Researcher: The target is an AlpA family phage regulatory protein from Pseudomonadota, possibly one domain of it: MSDTKSSPRSDVWSQRTGYVRLADILAPAGPLPIGRSTWWQGVRDGRYPKPVKLGPRITAWRVADVLKLIEQGVS

The starting binder is a nanobody: EVQLQASGGGLVQAGGSLRLSCAASGSGFSILSMAWYRQSPGKERELVAKSSILGITYADSVKGRFTISNDAAKNTVDLQMNSLKPEDTAVYYCNARLIITPDSPLGAPDVWGQGTQVTVSS

In silico complex, binder last:
Amino acid sequence: MSDTKSSPRSDVWSQRTGYVRLADILAPAGPLPIGRSTWWQGVRDGRYPKPVKLGPRITAWRVADVLKLIEQGVS
Amino acid sequence: EVQLQASGGGLVQAGGSLRLSCAASGSGFSILSMAWYRQSPGKERELVAKSSILGITYADSVKGRFTISNDAAKNTVDLQMNSLKPEDTAVYYCNARLIITPDSPLGAPDVWGQGTQVTVSS
């Protein structure tokens, strides 16, 4: 087994400047085991990244901001 | 437009190994995640493994036996399935979810490939 730890996430996923919607951030479709209300409270409190409006009814988060949160840990 | 092509299924004896591959083709897209789902007769489709710009997730039933990996040069995601059990018998589906960009159309966030049969005999 030559590959005991790997995170080859950046090679296939070429853009880090795009946006994701909340459903892609939170469990079960995303990695964070946090409920929607807890997430929004964190956004209001400045603990979680603020969203970006991409259009009417389109609220998203910058991929880079979400990655930073995941790498540094939620607290 | 993006299209997914899955390959690598087949028949194998319990304890054996198979490697599934899923290739994304098309232009003008950026992929958030690629994932493998499976469905047995009479059951709902379930997530097996997901490789995302946000991280990797495995179903509990396959942890330690299955490994998802990416190849950026080919726009592919592979699922290495080791120590296969009869319970792993299912149709396996590849899925891609697209990243939203200011310039992209918002109408097609999910793409599904055709299923590939994996059969594990005892």

Where does it sit?

Modeller: It covers a site that includes the target's helical Trp13, Asp24 and Val63 to Ile70, the Tyr19 strand and the Pro31 loop. Numbering is sequential along each chain, not an antibody scheme. All structures and binding effects here are computed, not measured. Each variant is compared with the baseline, the best design so far.

Researcher: Label the nanobody variant with p.Ser51His, p.Ile53Tyr and p.Leu106Phe as gain, loss or neutral for binding.

Modeller: A predicted loss. In CDR2, Ser51 grazes target Trp13, and Ile53 packs against Trp13 and Val63; CDR3's Leu106 meets target Ile58. With three larger rings, no reliable pose emerges. Crowding is plausible, but no single substitution can be blamed.

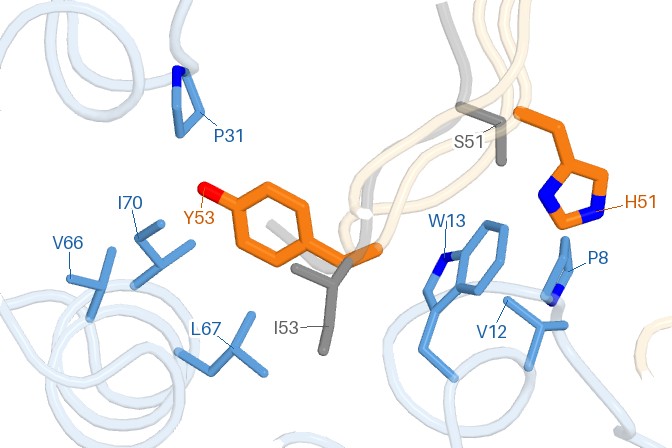
Binder p.Ile53Tyr and p.Ser51His near target Trp13 and Leu67, with old side chains gray, new ones orange and target residues blue. In every panel, a dashed line is a polar contact in that particular model; the text counts only contacts that most of the models share.

Researcher: Is p.Leu54Val likely to make the binder stickier?

Modeller: No, it is predicted to be less sticky. CDR2's Leu54 nestles among target Pro31, Val66, Leu67 and Ile70. Valine leaves the placement uncertain, perhaps because it is too short for that hydrophobic patch.

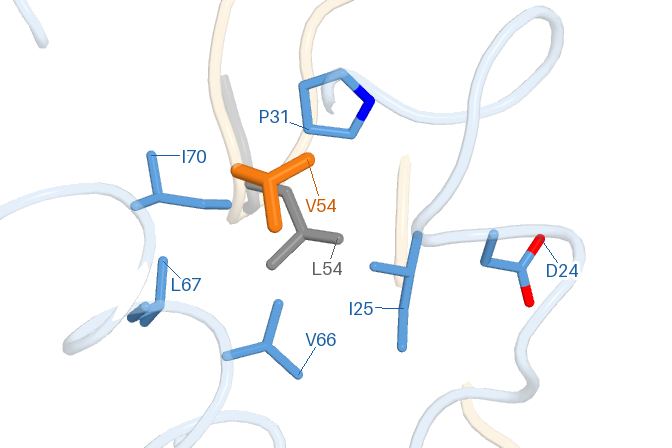
The p.Leu54Val variant laid onto the earlier pose, near target Pro31, Val66, Leu67 and Ile70.

Researcher: After p.Ser33Pro, does it bind more or less avidly?

Modeller: Less avidly, the prediction suggests. CDR1's Ser33 only brushes target Trp13, yet with proline the complex cannot be placed dependably. Proline restricts the backbone and removes its amide hydrogen, which may distort the loop.

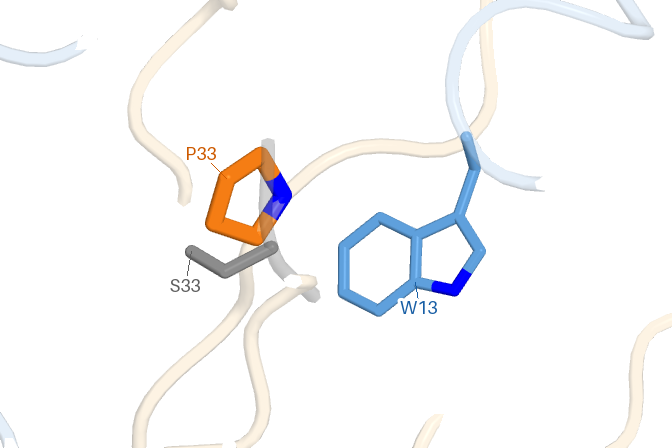
Binder p.Ser33Pro beside target Trp13.

Researcher: Before I put p.Met34Ile on the order sheet, does it hurt binding?

Modeller: No, it is predicted to be essentially neutral. This CDR1 position trades target Trp13 for Val12, apparently an even hydrophobic exchange, while binder Ile99 picks up target Val63. Met34 stays.

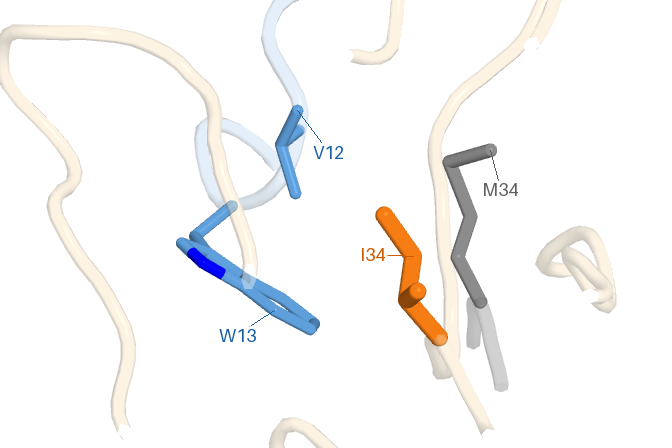
Binder p.Met34Ile with target Val12 and Trp13.

Researcher: Tell me if p.Ile100Leu compromises binding.

Modeller: No, modelled binding is intact. Both residues at this CDR3 position hydrogen-bond backbone to backbone with target Tyr19 and lean on Arg21. Leucine swaps packing on the target's Leu54 for Tyr19. The shared backbone bond may explain the tolerance. Ile100 stays.

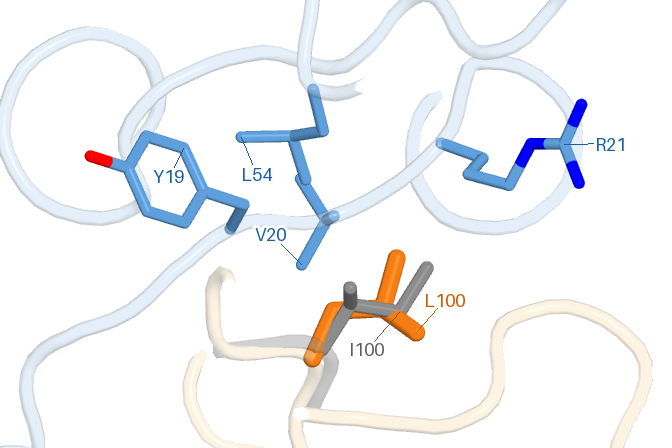
Binder p.Ile100Leu with target Tyr19, Arg21 and Leu54.

Researcher: Is p.Arg97Leu a gain, a loss or neutral?

Modeller: A computed loss. CDR3's Arg97 packs against target Asp24 and forms a salt bridge with it. Leucine offers that carboxylate neither charge nor a hydrogen bond, which may be why no convincing pose remains.

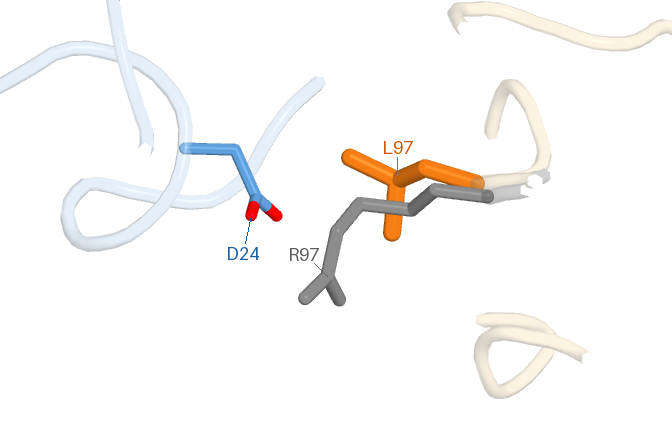
Binder p.Arg97Leu with target Asp24.

Researcher: Is p.Thr57Ile likely to make it stickier?

Modeller: Yes, stickier by prediction. CDR2's Thr57 has no lasting target contact, whereas isoleucine rests on target Gly30 and Pro31. Replacing a hydroxyl with more hydrocarbon probably suits that nonpolar stretch of loop. Ile57 joins the baseline.

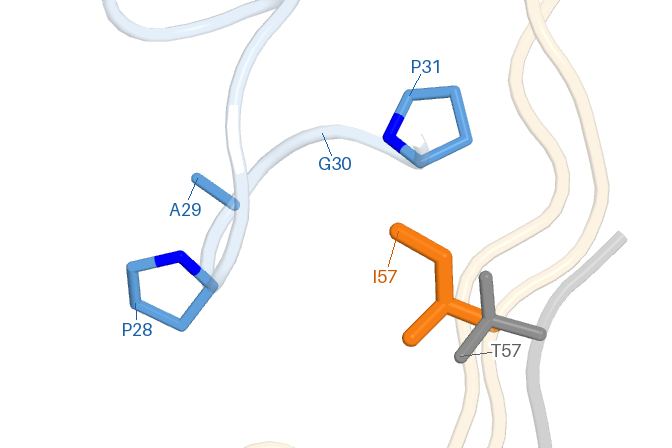
Binder p.Thr57Ile with target Gly30 and Pro31.

Researcher: With p.Ile53Leu, is binding more or less avid?

Modeller: Less avid, as modelled. Ile53 here reaches target Trp13, Gln15 and Val63; leucine keeps only Trp13. Moving the branch seems to spoil the fit in these surroundings, so Ile53 stays.

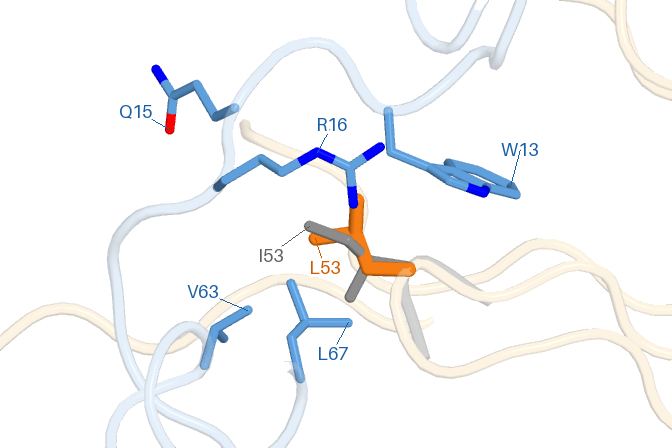
Binder p.Ile53Leu with target Trp13, Gln15 and Val63.

Researcher: Before I order p.Leu32Phe, does it hurt?

Modeller: No, the computed effect is neutral. Either side chain at this CDR1 position lies against target Val20 and Asp24, so there appears to be room for a ring. Binder Lys50 gains a salt bridge to Asp24, without a clear net benefit. The baseline is unchanged.

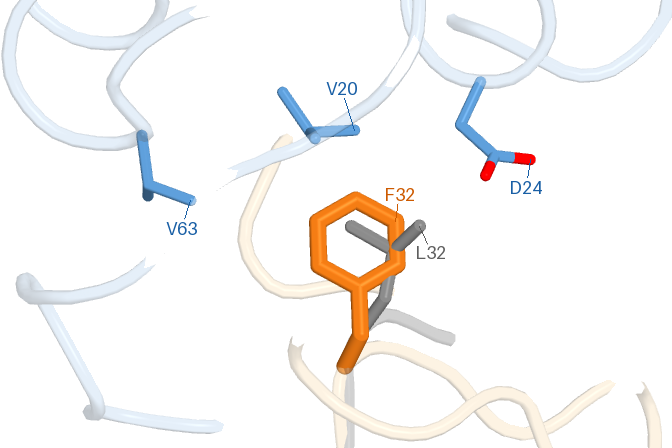
Binder p.Leu32Phe with target Val20 and Asp24.

Researcher: Does p.Ile99Gly compromise binding?

Modeller: Yes, predicted binding is compromised. CDR3's Ile99 contacts target Gln15, Gly18 and Val63; glycine holds none of them. Neighbouring Ile100 loses its backbone bond and packing with target Tyr19, and binder Leu32 leaves Asp24. New contacts, from binder Lys50 to Asp24 and binder Leu54 to Val20, do not compensate. Glycine's flexibility may loosen the loop.

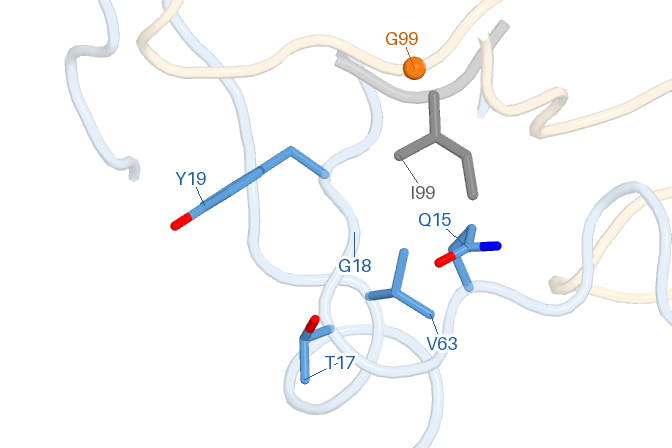
Binder p.Ile99Gly with target Gln15, Gly18, Tyr19 and Val63.

Researcher: How would you label p.Leu54Ile?

Modeller: A predicted loss. Binder Leu54 now touches target Ile25 as well as Pro31, Val66, Leu67 and Ile70. Isoleucine misses Ile25 and Ile70. Like valine, it branches close to the backbone, so shape seems to matter beyond hydrophobicity.

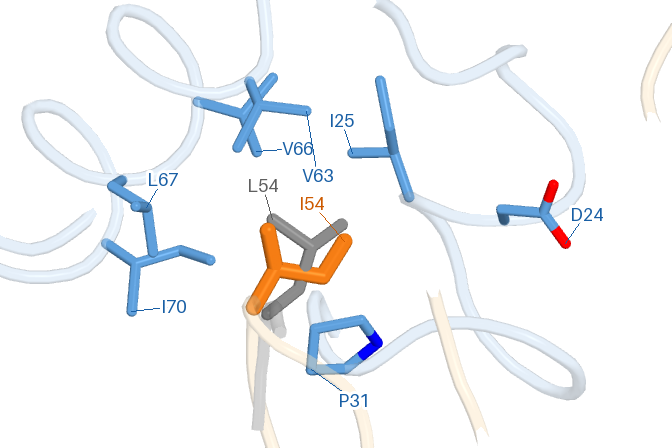
Binder p.Leu54Ile with target Ile25, Pro31, Val66, Leu67 and Ile70.

Researcher: Would p.Met34Tyr make the binder stickier?

Modeller: No, stickiness is expected to be unchanged. Tyrosine gives up methionine's contact with target Trp13, the pose shifts, and binder Ile53 loses target Gln15. The contacts do not explain why this costs so little. Met34 remains.

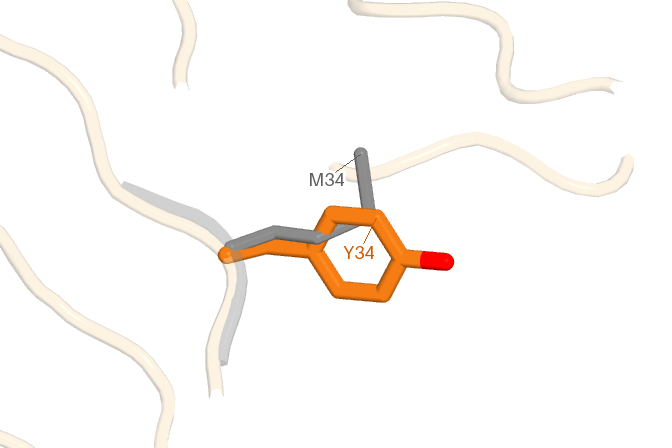
Binder p.Met34Tyr, with the old binder laid onto the new pose and no target residue near enough to draw.

Researcher: More or less avid after p.Ile99Leu?

Modeller: Apparently neither; modelled binding looks unchanged. Isoleucine's packing on target Gln15, Gly18 and Val63 gives way to light touches along Thr17 to Val20 and on Val63. Given the glycine result, some bulk may matter more than exact shape. Ile99 stays.

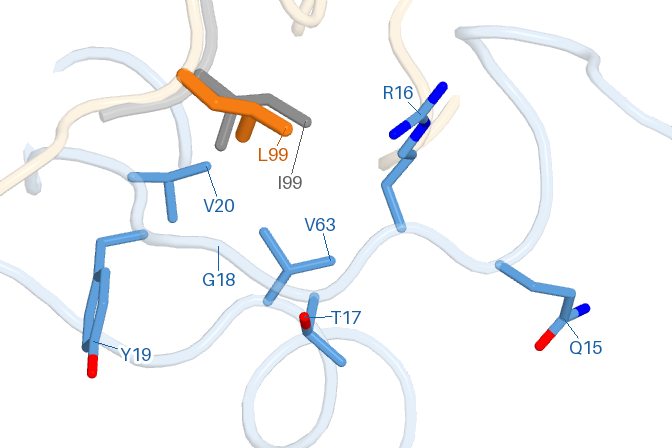
Binder p.Ile99Leu with target Gln15, Thr17 to Val20, and Val63.

Researcher: Before p.Ser51Arg goes on the order sheet, does it hurt binding?

Modeller: No, it is predicted to help. Serine hydrogen-bonds to target Trp13 through its own backbone. Arginine bonds to Trp13's backbone and also packs against that residue, as a long, flat-ended side chain can. In the binder framework, Val77 gains Trp13, and Ala72 gains packing on target Asp11 and a backbone bond to Val12, though Ile53 loses target Gln15. Enclosing the tryptophan more fully probably helps. Arg51 is carried forward.

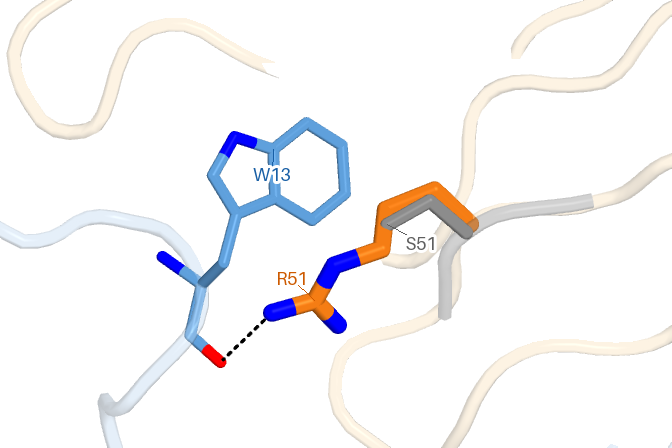
Binder p.Ser51Arg with target Trp13.

Researcher: Tell me if combining p.Leu32Phe, p.Ile53Leu and p.Arg97Gln compromises binding.

Modeller: It doesn't; it strengthens predicted binding. Phe32 keeps target Val20 and Asp24, and Leu53 keeps Trp13 and Val63. Gln97 hydrogen-bonds to Asp24, while binder Lys50 takes over the salt bridge. Binder Ala72 loses its new contacts, and Ile99 loses target Gln15. On an earlier baseline, Phe32 alone is neutral and Leu53 alone unfavorable, so context may matter, but the credit cannot be divided. All three enter the baseline.

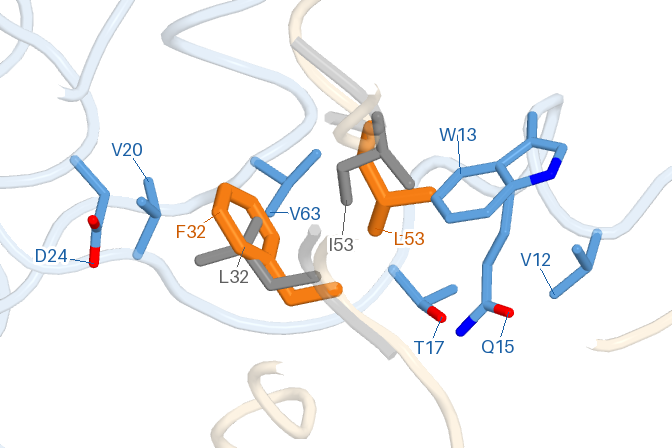
Binder p.Ile53Leu and p.Leu32Phe with target Trp13, Val20, Asp24 and Val63.

Researcher: Gain, loss or neutral for p.Ile31Phe, p.Lys50Thr and p.Arg51Lys together?

Modeller: A large predicted loss. Binder Ile31 and Arg51 both pack against target Trp13, while Lys50 pairs with Asp24 and hydrogen-bonds to Ala29's backbone. The variant has no trustworthy pose. Threonine cannot form that salt bridge, and the tryptophan's surroundings change too, so the cause is unresolved.

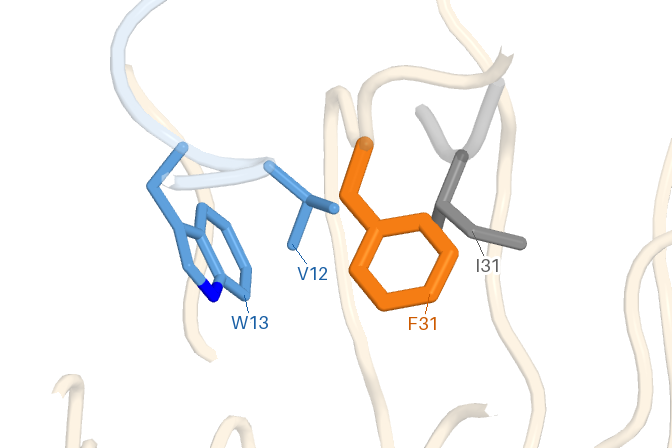
Binder p.Ile31Phe with target Val12 and Trp13.

Researcher: Are p.Leu53Ile, p.Leu54Phe and p.Pro105Thr together likely to make it stickier?

Modeller: No, far less sticky in the prediction. Ile53 keeps target Trp13 and trades Val63 for Gln15 and Leu67. Phe54 retains Val20 and most of the hydrophobic patch but misses Ile25. CDR3's Pro105 rests on the target's Leu54 and Ile58, and threonine lets go of both. Binder Ala72 gains target Asp11 and Ile100 gains Val20, evidently not enough. Any of the three substitutions could contribute.

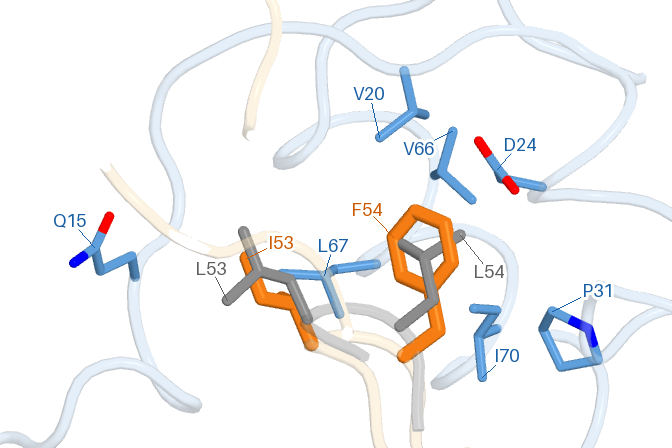
Binder p.Leu54Phe and p.Leu53Ile with target Gln15, Val20, Pro31, Val66, Leu67 and Ile70.

Researcher: After p.Phe32Tyr, p.Ser33Gly and p.Leu53Phe, is binding more or less avid?

Modeller: Much less avid, by computation. In the baseline, Phe32 meets target Val20 and Asp24, Ser33 skims Trp13, and Leu53 packs on Trp13 and Val63. The variant yields no well-defined arrangement. An added hydroxyl, a looser backbone or a crowded ring could each be responsible.

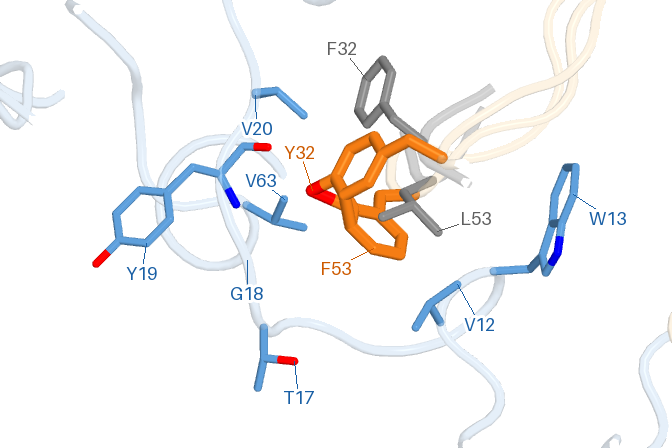
Binder p.Leu53Phe and p.Phe32Tyr with target Trp13, Val20 and Val63.

Researcher: Before I order p.Ser30Gly, does it hurt binding?

Modeller: No, it is predicted to be neutral. CDR1's Ser30 hydrogen-bonds to target Gln15 in the starting design, but here neither it nor glycine has a persistent contact. Binder Ala72 regains target Asp11 and Val12 without clear benefit. Ser30 stays.

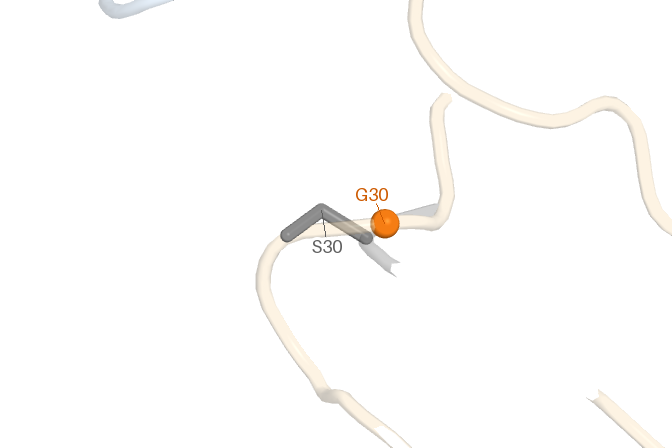
Binder p.Ser30Gly, with no target residue close enough to show.

Researcher: Which design comes out best overall?

Modeller: The one carrying p.Leu32Phe, p.Ser51Arg, p.Ile53Leu, p.Thr57Ile and p.Arg97Gln. Its predicted binding is far better than the starting design's, and its interface is confidently modelled: EVQLQASGGGLVQAGGSLRLSCAASGSGFSIFSMAWYRQSPGKERELVAKRSLLGIIYADSVKGRFTISNDAAKNTVDLQMNSLKPEDTAVYYCNAQLIITPDSPLGAPDVWGQGTQVTVSS

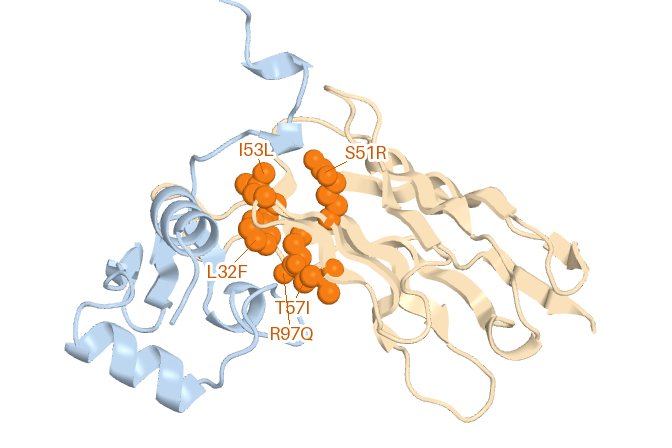
The final complex, with the target pale blue, the binder pale orange and side chains that differ from the start as orange spheres.

Researcher: So what does this target want from a binder?

Modeller: The predictions favor surrounding target Trp13 with binder Ile31, Arg51, Leu53 and nearby framework residues. They favor leucine at binder position 54 for the hydrophobic patch around target Val66, Leu67 and Ile70, and isoleucine at 57 against Gly30 and Pro31. Target Asp24 appears to want polar partners, supplied by Lys50's charge and Gln97's amide, with leucine or phenylalanine alongside at 32. In CDR3, they favor an aliphatic side chain at 99 and keeping the backbone bond from position 100 to target Tyr19. Binder positions 30 and 34 look tolerant.

They disfavor valine or isoleucine at binder position 54, proline at 33, leucine at 97 and glycine at 99. Aromatic rings at 53 or 54 are suspect, though they appear only in combinations.